Biochemist: The target is an S-adenosyl-L-methionine-dependent methyltransferase from Plectosphaerellaceae, with this sequence: MLIHTWICSVRSRLVVGGDLLRSRRTQILVSMLGDQLPEAELILGNDLSPIQPSWSPPNVKFIVDDIEQDWVESQTYDYIHCRYMAGSIKDWPRLFKQIYDNLSPGGYVEFRESDNVLESEDGTLKDDNAIVKMMAGLMDACDKIGRNVNPAPSFEGWAEEAGFENVVKQVFKLPVGTWAKDKRLKECGLYAQQNFLEGVQGFTAQLFTGFLNVGVRAAARDNTVHALFNVVVVTAQKPGKGE

The starting design is a 72-residue minibinder: MKFELAGGLEMSVEFSDDRLKVAFELNGFSEEFDVSLDNDKVTPFEIGALIFMLFRQFLMHYLEDRLRRRFN

Predicted structure:
């Protein structure tokens, strides 16, 4: 049974179809999944990007579609996977209901999102940290234009309201900066740190000069602050026929 | 409109008909976003905040792609 593997997920925003997988840009990844799951009836990749591969396995299909529009397909899916769509989705409760309506009984949905509220386990990340203040201000600005850019904390409630059962949340804590001793976490933390620095540099110069300041850059470089960000995975199941 | 940012990151931004189209590219990895802004008035700061958050989504995809390649 392969419906919850990986999606791998890495590049997919939505997985739609039988043993459904979706990939963004990842013709290679989704094609590899089609090769590894030849018995899946359909692996559907859905992305707003027009770039599609020139070749794919017989059971892999790519479409360019807006998942917030009404889903008009007549078939239902056994597994739907959505990842890193914060900012792109306007009405999250409606998306949960549409997914529910398009799953077969006993089918699963999986959401993966970054929680944009940073934390630390040892108190080194203080409430007055410049990144904490910056992130709070950016999320507030997006809320004012009707865009929830931190939906992960609400996923469980929206799943329950849509009628899902067996709602399970998993949290994967990832470092910001190179303070972790583990080689994989140190590398992850370096990339996360560079992501903040590049965002501050690029957008400070061009879009947000009054909001972002030198203190944010200094805070982003400070490896004595053991900052973590959370990747939140929520899985939920549509009730089966007998339930 | 195109921007070359630090670290080889490229960004393009287009705003018309209350739609925001943003594309990012870094080291051969690219992603595009196309979002509707249904509000009557949107300030430059609010647009910039949304673009920054979309950049965070791009970077999460990029990070996962890099880690998967290293550990597969």
């Amino acid at each position: 049974m392969l419906i919850h593997t990986w999606i791998c997920s890495v590049r997919s925003r939505l997985v739609v179809g039988g043993d459904l997988l979706r990939s963004r840009r990842t013709q290679i990844l989704v094609s590899m999944l089609g090769d590894q799951l030849p018995e899946a009836e359909l692996i559907l990749g859905n992305d707003l990007s027009p770039i599609q591969p020139s070749w794919s396995p017989p059971n892999v299909k790519f479409i360019v579609d807006d998942i917030e529009q009404d889903w008009v397909e007549s078939q239902t899916y056994d597994y739907i996977h959505c990842r890193y769509m914060a900012g792109s989705i306007k009405d999250w409760p409606r998306l949960f209901k549409q997914i529910y309506d398009n799953l077969s009984p006993g089918g699963y949905v999986e959401f993966r999102e970054s929680d944009n509220v940073l934390e630390s386990e040892d108190g080194t990340l203080k409430d007055d940290n410049a990144i904490v203040k910056m992130m709070a201000g950016l999320m507030d600005a997006c809320d004012k234009i009707g865009r929830n850019v931190n939906p992960a904390p609400s996923f469980e409630g929206w799943a329950e309201e849509a009628g899902f059962e067996n709602v399970v949340k998993q949290v994967f804590k990832l470092p910001v900066g190179t303070w972790a001793k583990d080689k994989r976490l140190k590398e992850c933390g370096l990339y996360a740190q560079q992501n903040f620095l590049e965002g501050v540099q690029g957008f400070t110069a061009q879009l947000f000069t009054g909001f972002l300041n030198v203190g944010v850059r200094a805070a982003a470089r400070d490896n004595t602050v053991h900052a973590l960000f959370n990747v939140v995975v929520v899985t939920a199941q549509k009730p089966g026929k007998g339930e | 409109m195109k921007f070359e940012l630090a670290g080889g990151l490229e960004m393009s931004v287009e705003f018309s008909d209350d739609r925001l189209k943003v594309a990012f590219e870094l080291n051969g990895f690219s992603e595009e976003f196309d979002v509707s802004l249904d509000n009557d008035k949107v300030t430059p700061f609010e647009i910039g905040a949304l673009i920054f958050m979309l950049f965070r989504q791009f970077l999460m995809h990029y990070l996962e792609d890099r880690l998967r390649r290293r550990f597969n």

How does it sit?

Structural biologist: Every structure and outcome here is a computed prediction, with no experimental measurement behind it. The binder's helix makes most of the interface. Its Leu50, Phe52 and Met53 meet a hydrophobic target surface including Leu138, Ile145 and Phe203, and its Glu64 forms salt bridges with target Arg83 and Arg112. The binder's strands add contacts alongside.

Biochemist: The first step is p.Glu31Gln, in the binder's fourth strand. What happens?

Structural biologist: Predicted binding is stronger, and this becomes the running best. Glu31 has no consistent partner, and the glutamine only grazes target Asp47. Removing a negative charge near that aspartate may help.

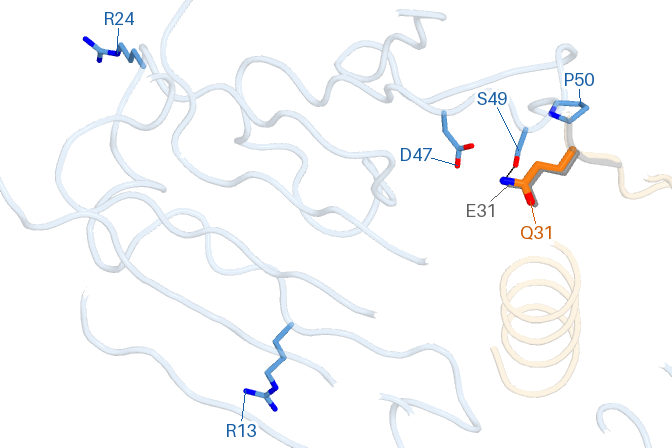
The p.Glu31Gln site near target Asp47 and Ser49, with the old side chain gray, the new one orange and target residues blue. These views use one predicted model apiece and draw its polar contacts as dashes; a bond that most other predictions lack is treated as absent in the text.

Biochemist: What about p.Phe33His in that strand, with p.Gly48Val and p.Gln57Arg in the helix?

Structural biologist: They score far below the running best. Gln57 hydrogen-bonds to target Glu113 and the Tyr84 backbone. The arginine reaches further, forming a salt bridge with target Asp19, and Val48 meets target Leu207 and Phe208, while His33 makes little contact. However, binder Leu50 and Leu54 leave target Gly87, so the added bulk may disturb the helix's seating.

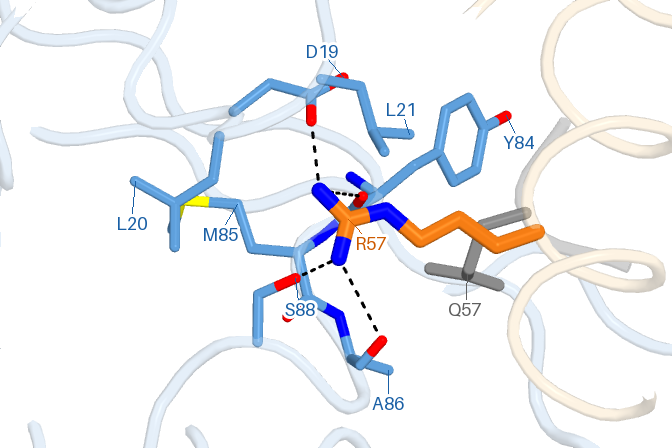
The p.Gln57Arg site with target Asp19, Tyr84, Met85 and Ser88.

Biochemist: And p.Ala6Pro, in the first strand?

Structural biologist: It is predicted to be neutral and is not kept. Proline rests against target Gln201 just as alanine does.

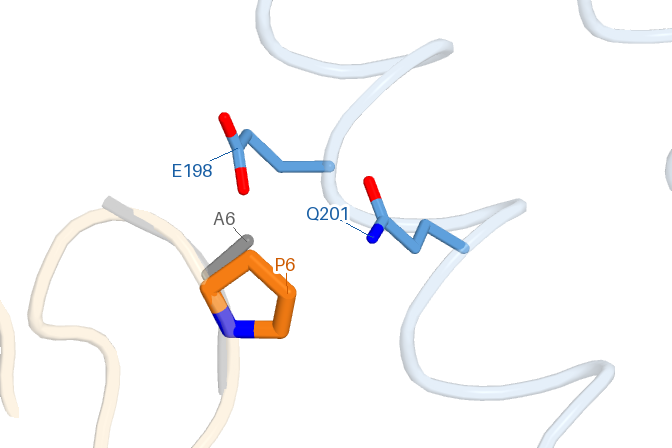
The p.Ala6Pro site beside target Glu198 and Gln201.

Biochemist: How do p.Phe29Asn and p.Ser36Pro in the fourth strand fare with p.Gly48Ala?

Structural biologist: The calculation disfavors them. Asn29 gains a hydrogen bond to target Arg25, Ala48 meets target Leu207 and Phe208, and Pro36 retains the backbone bond to target Arg147. The salt bridge from binder Asp38 to target Lys90 disappears, perhaps because proline constrains the nearby loop.

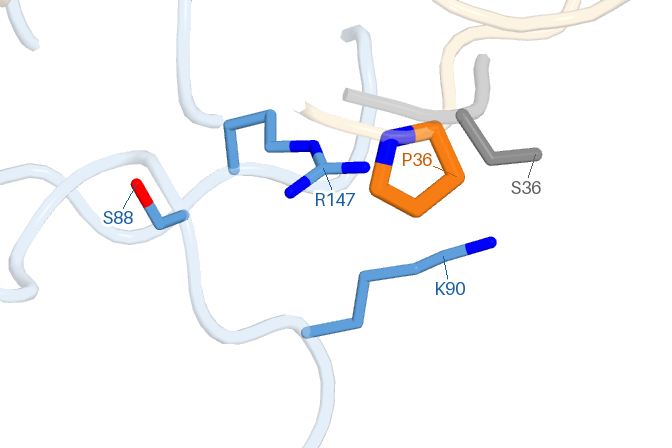
The p.Ser36Pro site with target Ser88, Lys90 and Arg147.

Biochemist: Suppose p.Ala6Pro comes with p.Phe55Tyr and p.Leu59Met in the helix?

Structural biologist: That scores above the running best, and all three carry forward. Tyr55 keeps the ring's contacts with target Gly199 and Phe203 and adds a hydrogen bond to the Asn195 backbone. Met59 touches target Asn195 as leucine does, and Pro6 extends to target Glu198 and Gly202. Since proline alone is neutral, the helix mutations probably matter, though their shares are unknown.

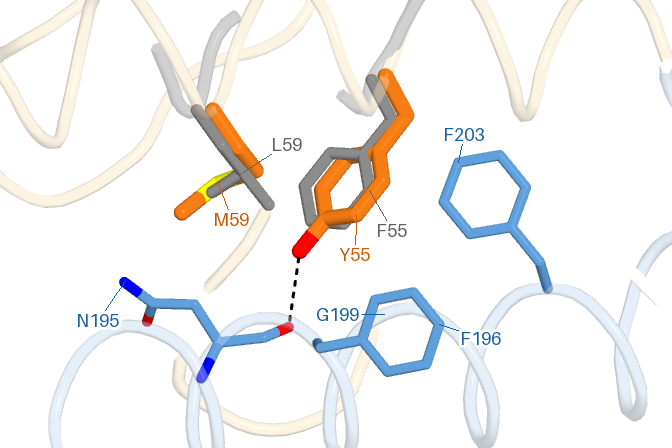
The p.Phe55Tyr and p.Leu59Met sites with target Asn195, Phe196, Gly199 and Phe203.

Biochemist: Next are p.Pro6Trp, p.Asn39Val in a loop, and p.Phe71His at the helix's end.

Structural biologist: Predicted binding is much weaker. Trp6 retains target Glu198 but loses Gln201 and Gly202, and binder Phe3 and Leu5 shed contacts too, suggesting the large ring displaces the strand. Val39 loses a faint contact with target Ile145, and His71 trades packing against target Arg184 for a hydrogen bond. Any of these could contribute.

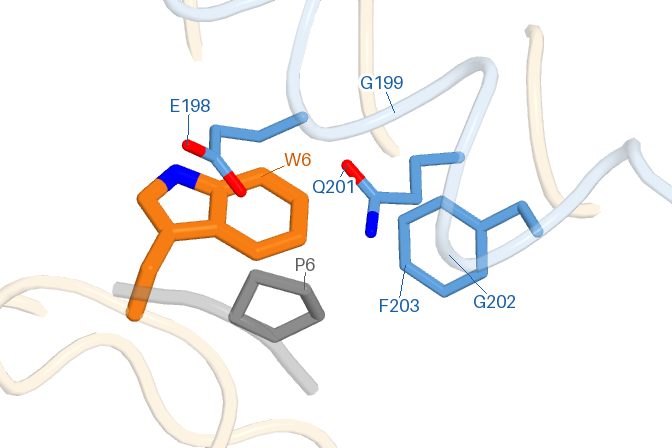
The p.Pro6Trp site near target Glu198, Gln201 and Gly202.

Biochemist: What of p.Phe29Tyr with the helix mutations p.Glu46Ile and p.Met53His?

Structural biologist: The set is predicted to be strongly deleterious. Tyr29 stays against target Arg25, and Ile46 adds target Lys144 to its neighbors. His53 gives up methionine's contacts with target Met135, Leu138 and Met139, hydrogen-bonding instead to Asn116 and the Ala86 backbone. A polar ring in that greasy pocket is the likeliest cost, though it is not isolated.

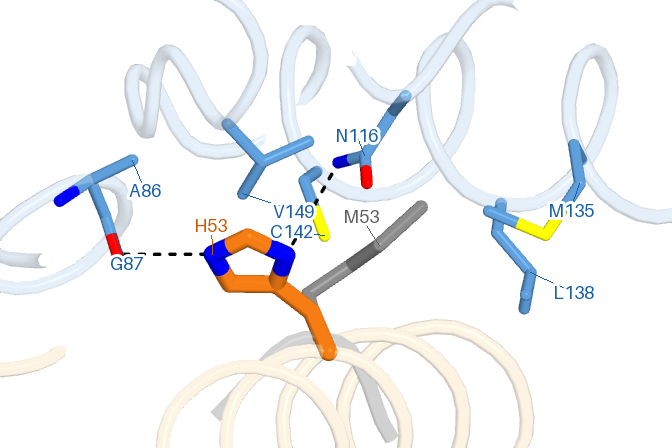
The p.Met53His site with target Ala86, Asn116, Met135 and Leu138.

Biochemist: And p.Ala49Met alone, in the helix?

Structural biologist: It scores below the running best. Alanine touches target Leu138, and methionine adds Ala141 and Phe208. But binder Leu50, Phe52 and Met53 lose target Arg147, Val200 and Met135, respectively. The longer side chain seems to gain contact at its neighbors' expense.

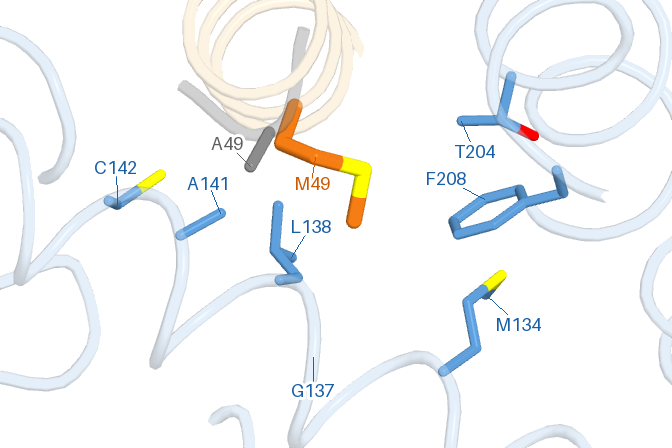
The p.Ala49Met site with target Leu138, Ala141 and Phe208.

Biochemist: How about p.Leu5Thr and p.Phe29Lys in the strands, plus p.Phe52Leu in the helix?

Structural biologist: Predicted binding is weaker. Thr5 exchanges packing against target Gly202, Phe203 and Gln206 for a hydrogen bond to Glu198. Lys29 puts a positive charge beside target Arg25. Leu52 keeps target Leu138 and Phe203 but misses Met134, Val200 and Phe208. Each is a plausible cost.

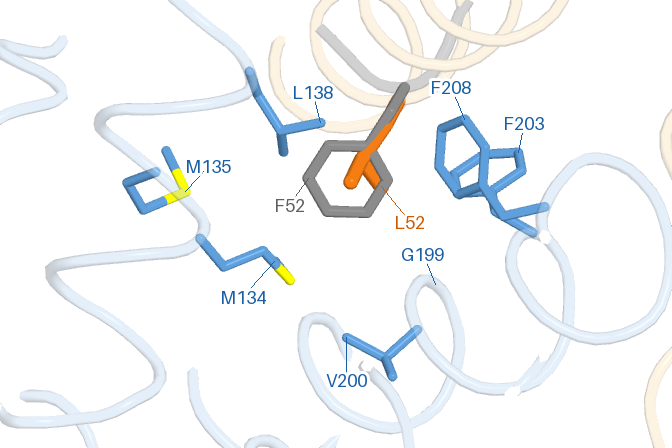
The p.Phe52Leu site among target Met134, Leu138, Val200, Phe203 and Phe208.

Biochemist: What does p.Phe52Met do by itself?

Structural biologist: The calculation disfavors it. Methionine preserves most of the ring's contacts but loses target Phe208, and binder Met53 leaves target Met139. A broad aromatic ring probably fills this pocket better than methionine or leucine.

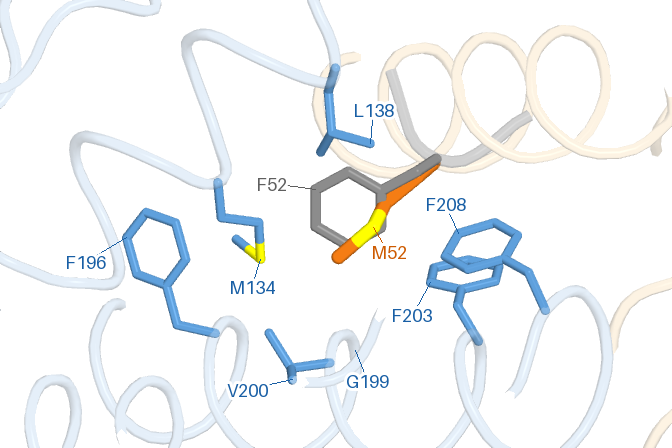
The p.Phe52Met site among target Met134, Leu138, Phe203 and Phe208.

Biochemist: Then come p.Gln31Leu, p.Gly48Ala and, in the helix, p.Arg56Ile.

Structural biologist: These are predicted to be beneficial and make the new running best. Ile56 gives up arginine's hydrogen bonds to target Ser114 and Asn116 and settles against Phe196, which may spare the cost of burying a charge. Ala48 firms up glycine's faint contact with target Leu207 and Phe208, and alanine generally stabilizes helices. Leu31 remains peripheral. Ala48 also appears in an earlier disfavored set, and no mutation here can be credited individually.

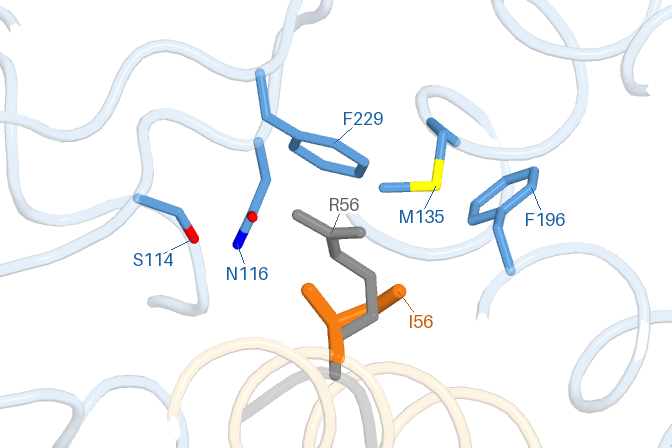
The p.Arg56Ile site with target Ser114, Asn116 and Phe196.

Biochemist: What follows from p.Glu46Asp, p.Ile56Ala and p.Tyr62Phe, all in the helix?

Structural biologist: They score far below the running best, and the binder shifts position. Asp46 keeps target Ile145 but loses Ala141, Ala56 falls short of target Phe196, and Phe62 moves from target Asn195 to Tyr191. Trimming all three side chains may leave the helix poorly supported.

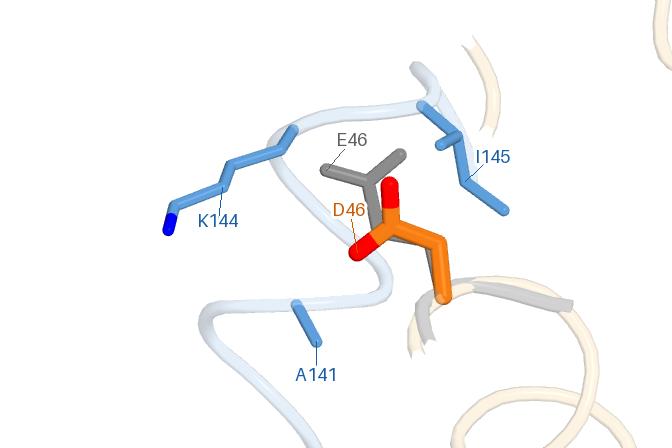
The p.Glu46Asp site beside target Ala141, Lys144 and Ile145.

Biochemist: And p.Leu5Gln with p.Leu37Phe, in a loop, and p.Ile56Phe?

Structural biologist: The calculation strongly disfavors them. Phe56 lies against target Asn116 instead of Phe196, and binder Met60 loses target Leu174. Gln5 swaps target Gln206 for Glu198, binder Pro6 loses its contacts, and Phe37 hardly reaches the target. The ring may be too bulky at 56, but the strand's disturbance could matter as much.

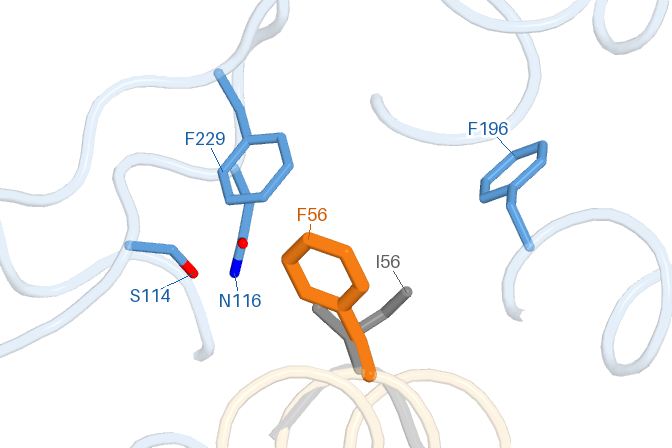
The p.Ile56Phe site with target Ser114, Asn116 and Phe196.

Biochemist: What about p.Tyr55Gln alone?

Structural biologist: It is predicted to be deleterious, and the binder sits differently. Glutamine hydrogen-bonds to the target's Gly199 backbone, but tyrosine's bond to Asn195 and its packing against Gly199 and Phe203 are gone. A hydrogen bond apparently cannot replace a ring lying over the flat patch that glycine leaves.

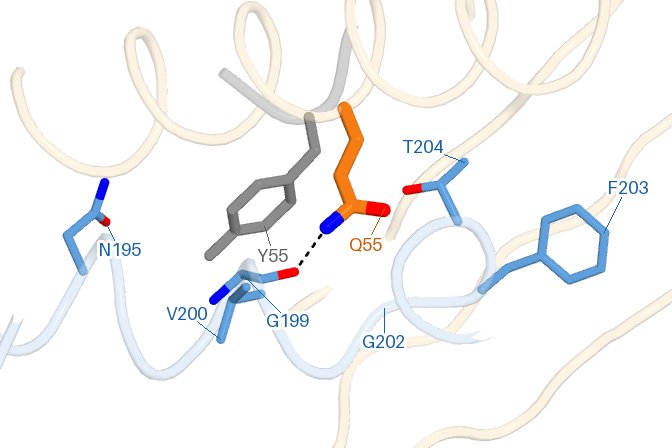
The p.Tyr55Gln site with target Asn195, Gly199 and Phe203.

Biochemist: How does p.Glu32Val fare, in the fourth strand?

Structural biologist: It scores level with the running best and is not kept. Glutamate only brushes target Ser49, while valine leans on target Arg22. That peripheral contact seems to add little.

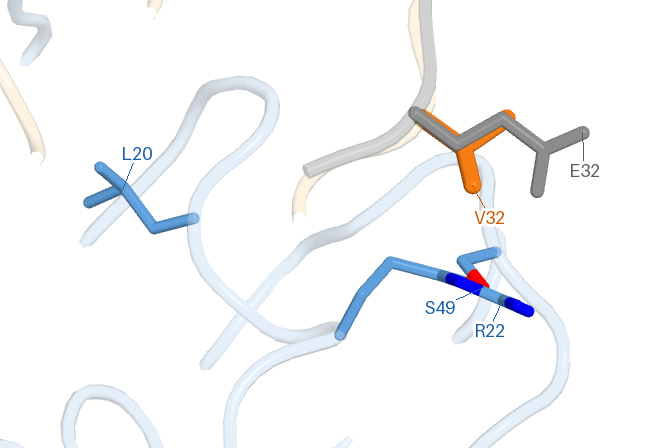
The p.Glu32Val site near target Arg22 and Ser49.

Biochemist: And p.Phe45Val, p.Met60Glu and p.Arg66Phe, along the helix?

Structural biologist: Predicted binding is far weaker, with the binder displaced. Val45 loses the ring's contacts with target Ala141, Phe208 and Phe211. Glu60 hydrogen-bonds to target Ser114 but leaves Tyr84 and Leu174, and Phe66 moves from target Tyr191 to Glu187. Lost hydrophobic packing and a charge in largely nonpolar surroundings are both plausible causes.

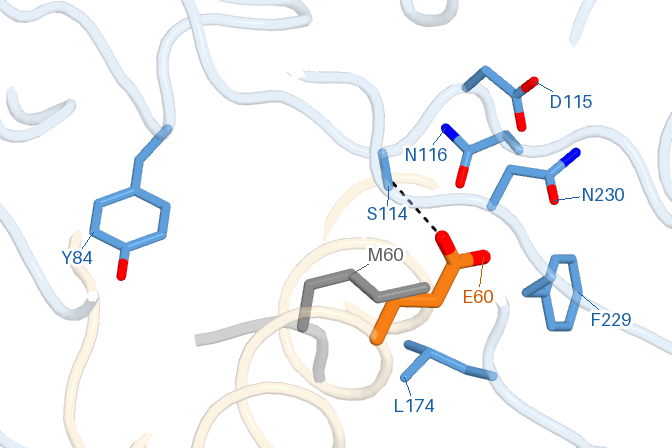
The p.Met60Glu site with target Tyr84, Ser114, Leu174 and Phe229.

Biochemist: What does p.Asp34Glu do, in the fourth strand?

Structural biologist: It is predicted to be neutral, so the running best stands. Aspartate just skims target Leu48, and glutamate has no lasting contact, so little appears to be at stake.

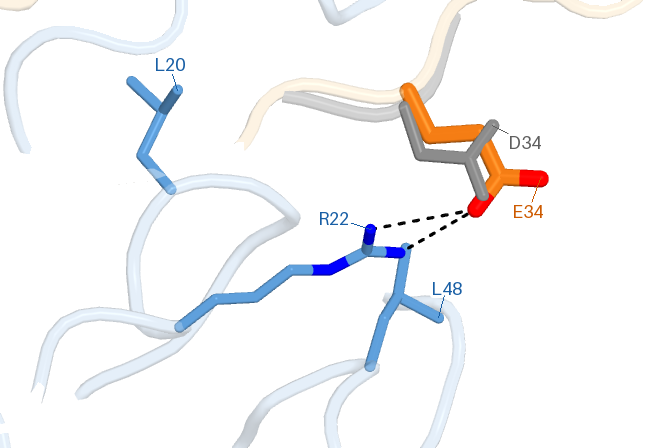
The p.Asp34Glu site near target Arg22 and Leu48.

Biochemist: Which design is best overall?

Structural biologist: The one carrying p.Ala6Pro, p.Glu31Leu, p.Gly48Ala, p.Phe55Tyr, p.Arg56Ile and p.Leu59Met relative to the start. It scores far above the starting design, and its interface is predicted with confidence. Its sequence is: MKFELPGGLEMSVEFSDDRLKVAFELNGFSLEFDVSLDNDKVTPFEIAALIFMLYIQFMMHYLEDRLRRRFN

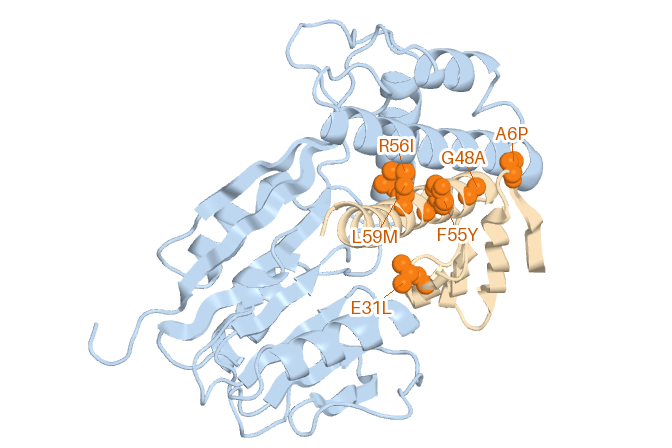
The final complex, with the target pale blue, the binder pale orange and side chains that differ from the start as orange spheres.

Biochemist: So what does this target want from a binder?

Structural biologist: The predictions favor a closely fitted, largely hydrophobic helix face. Single mutations give the clearest guidance: phenylalanine at binder position 52 among target Leu138, Phe203 and Phe208, tyrosine at 55 over target Gly199, and a small residue at 49.

Combined mutations suggest, less firmly, binder Phe45 and Ala48 against target Phe208, Met53 by target Met135, a medium hydrophobe at 56 against target Phe196, and Met60 by target Leu174. On the strands, the favored design has Leu5 and Pro6 near target Gly202 and an uncharged residue at 31. It also retains salt bridges from binder Asp38, Glu64 and Arg70 to target Lys90, Arg83 and Arg112, and Glu187, respectively, though none is tested directly.

The calculations generally disfavor crowding the helix, shrinking its aromatic anchors, and trading hydrophobic packing for hydrogen bonds.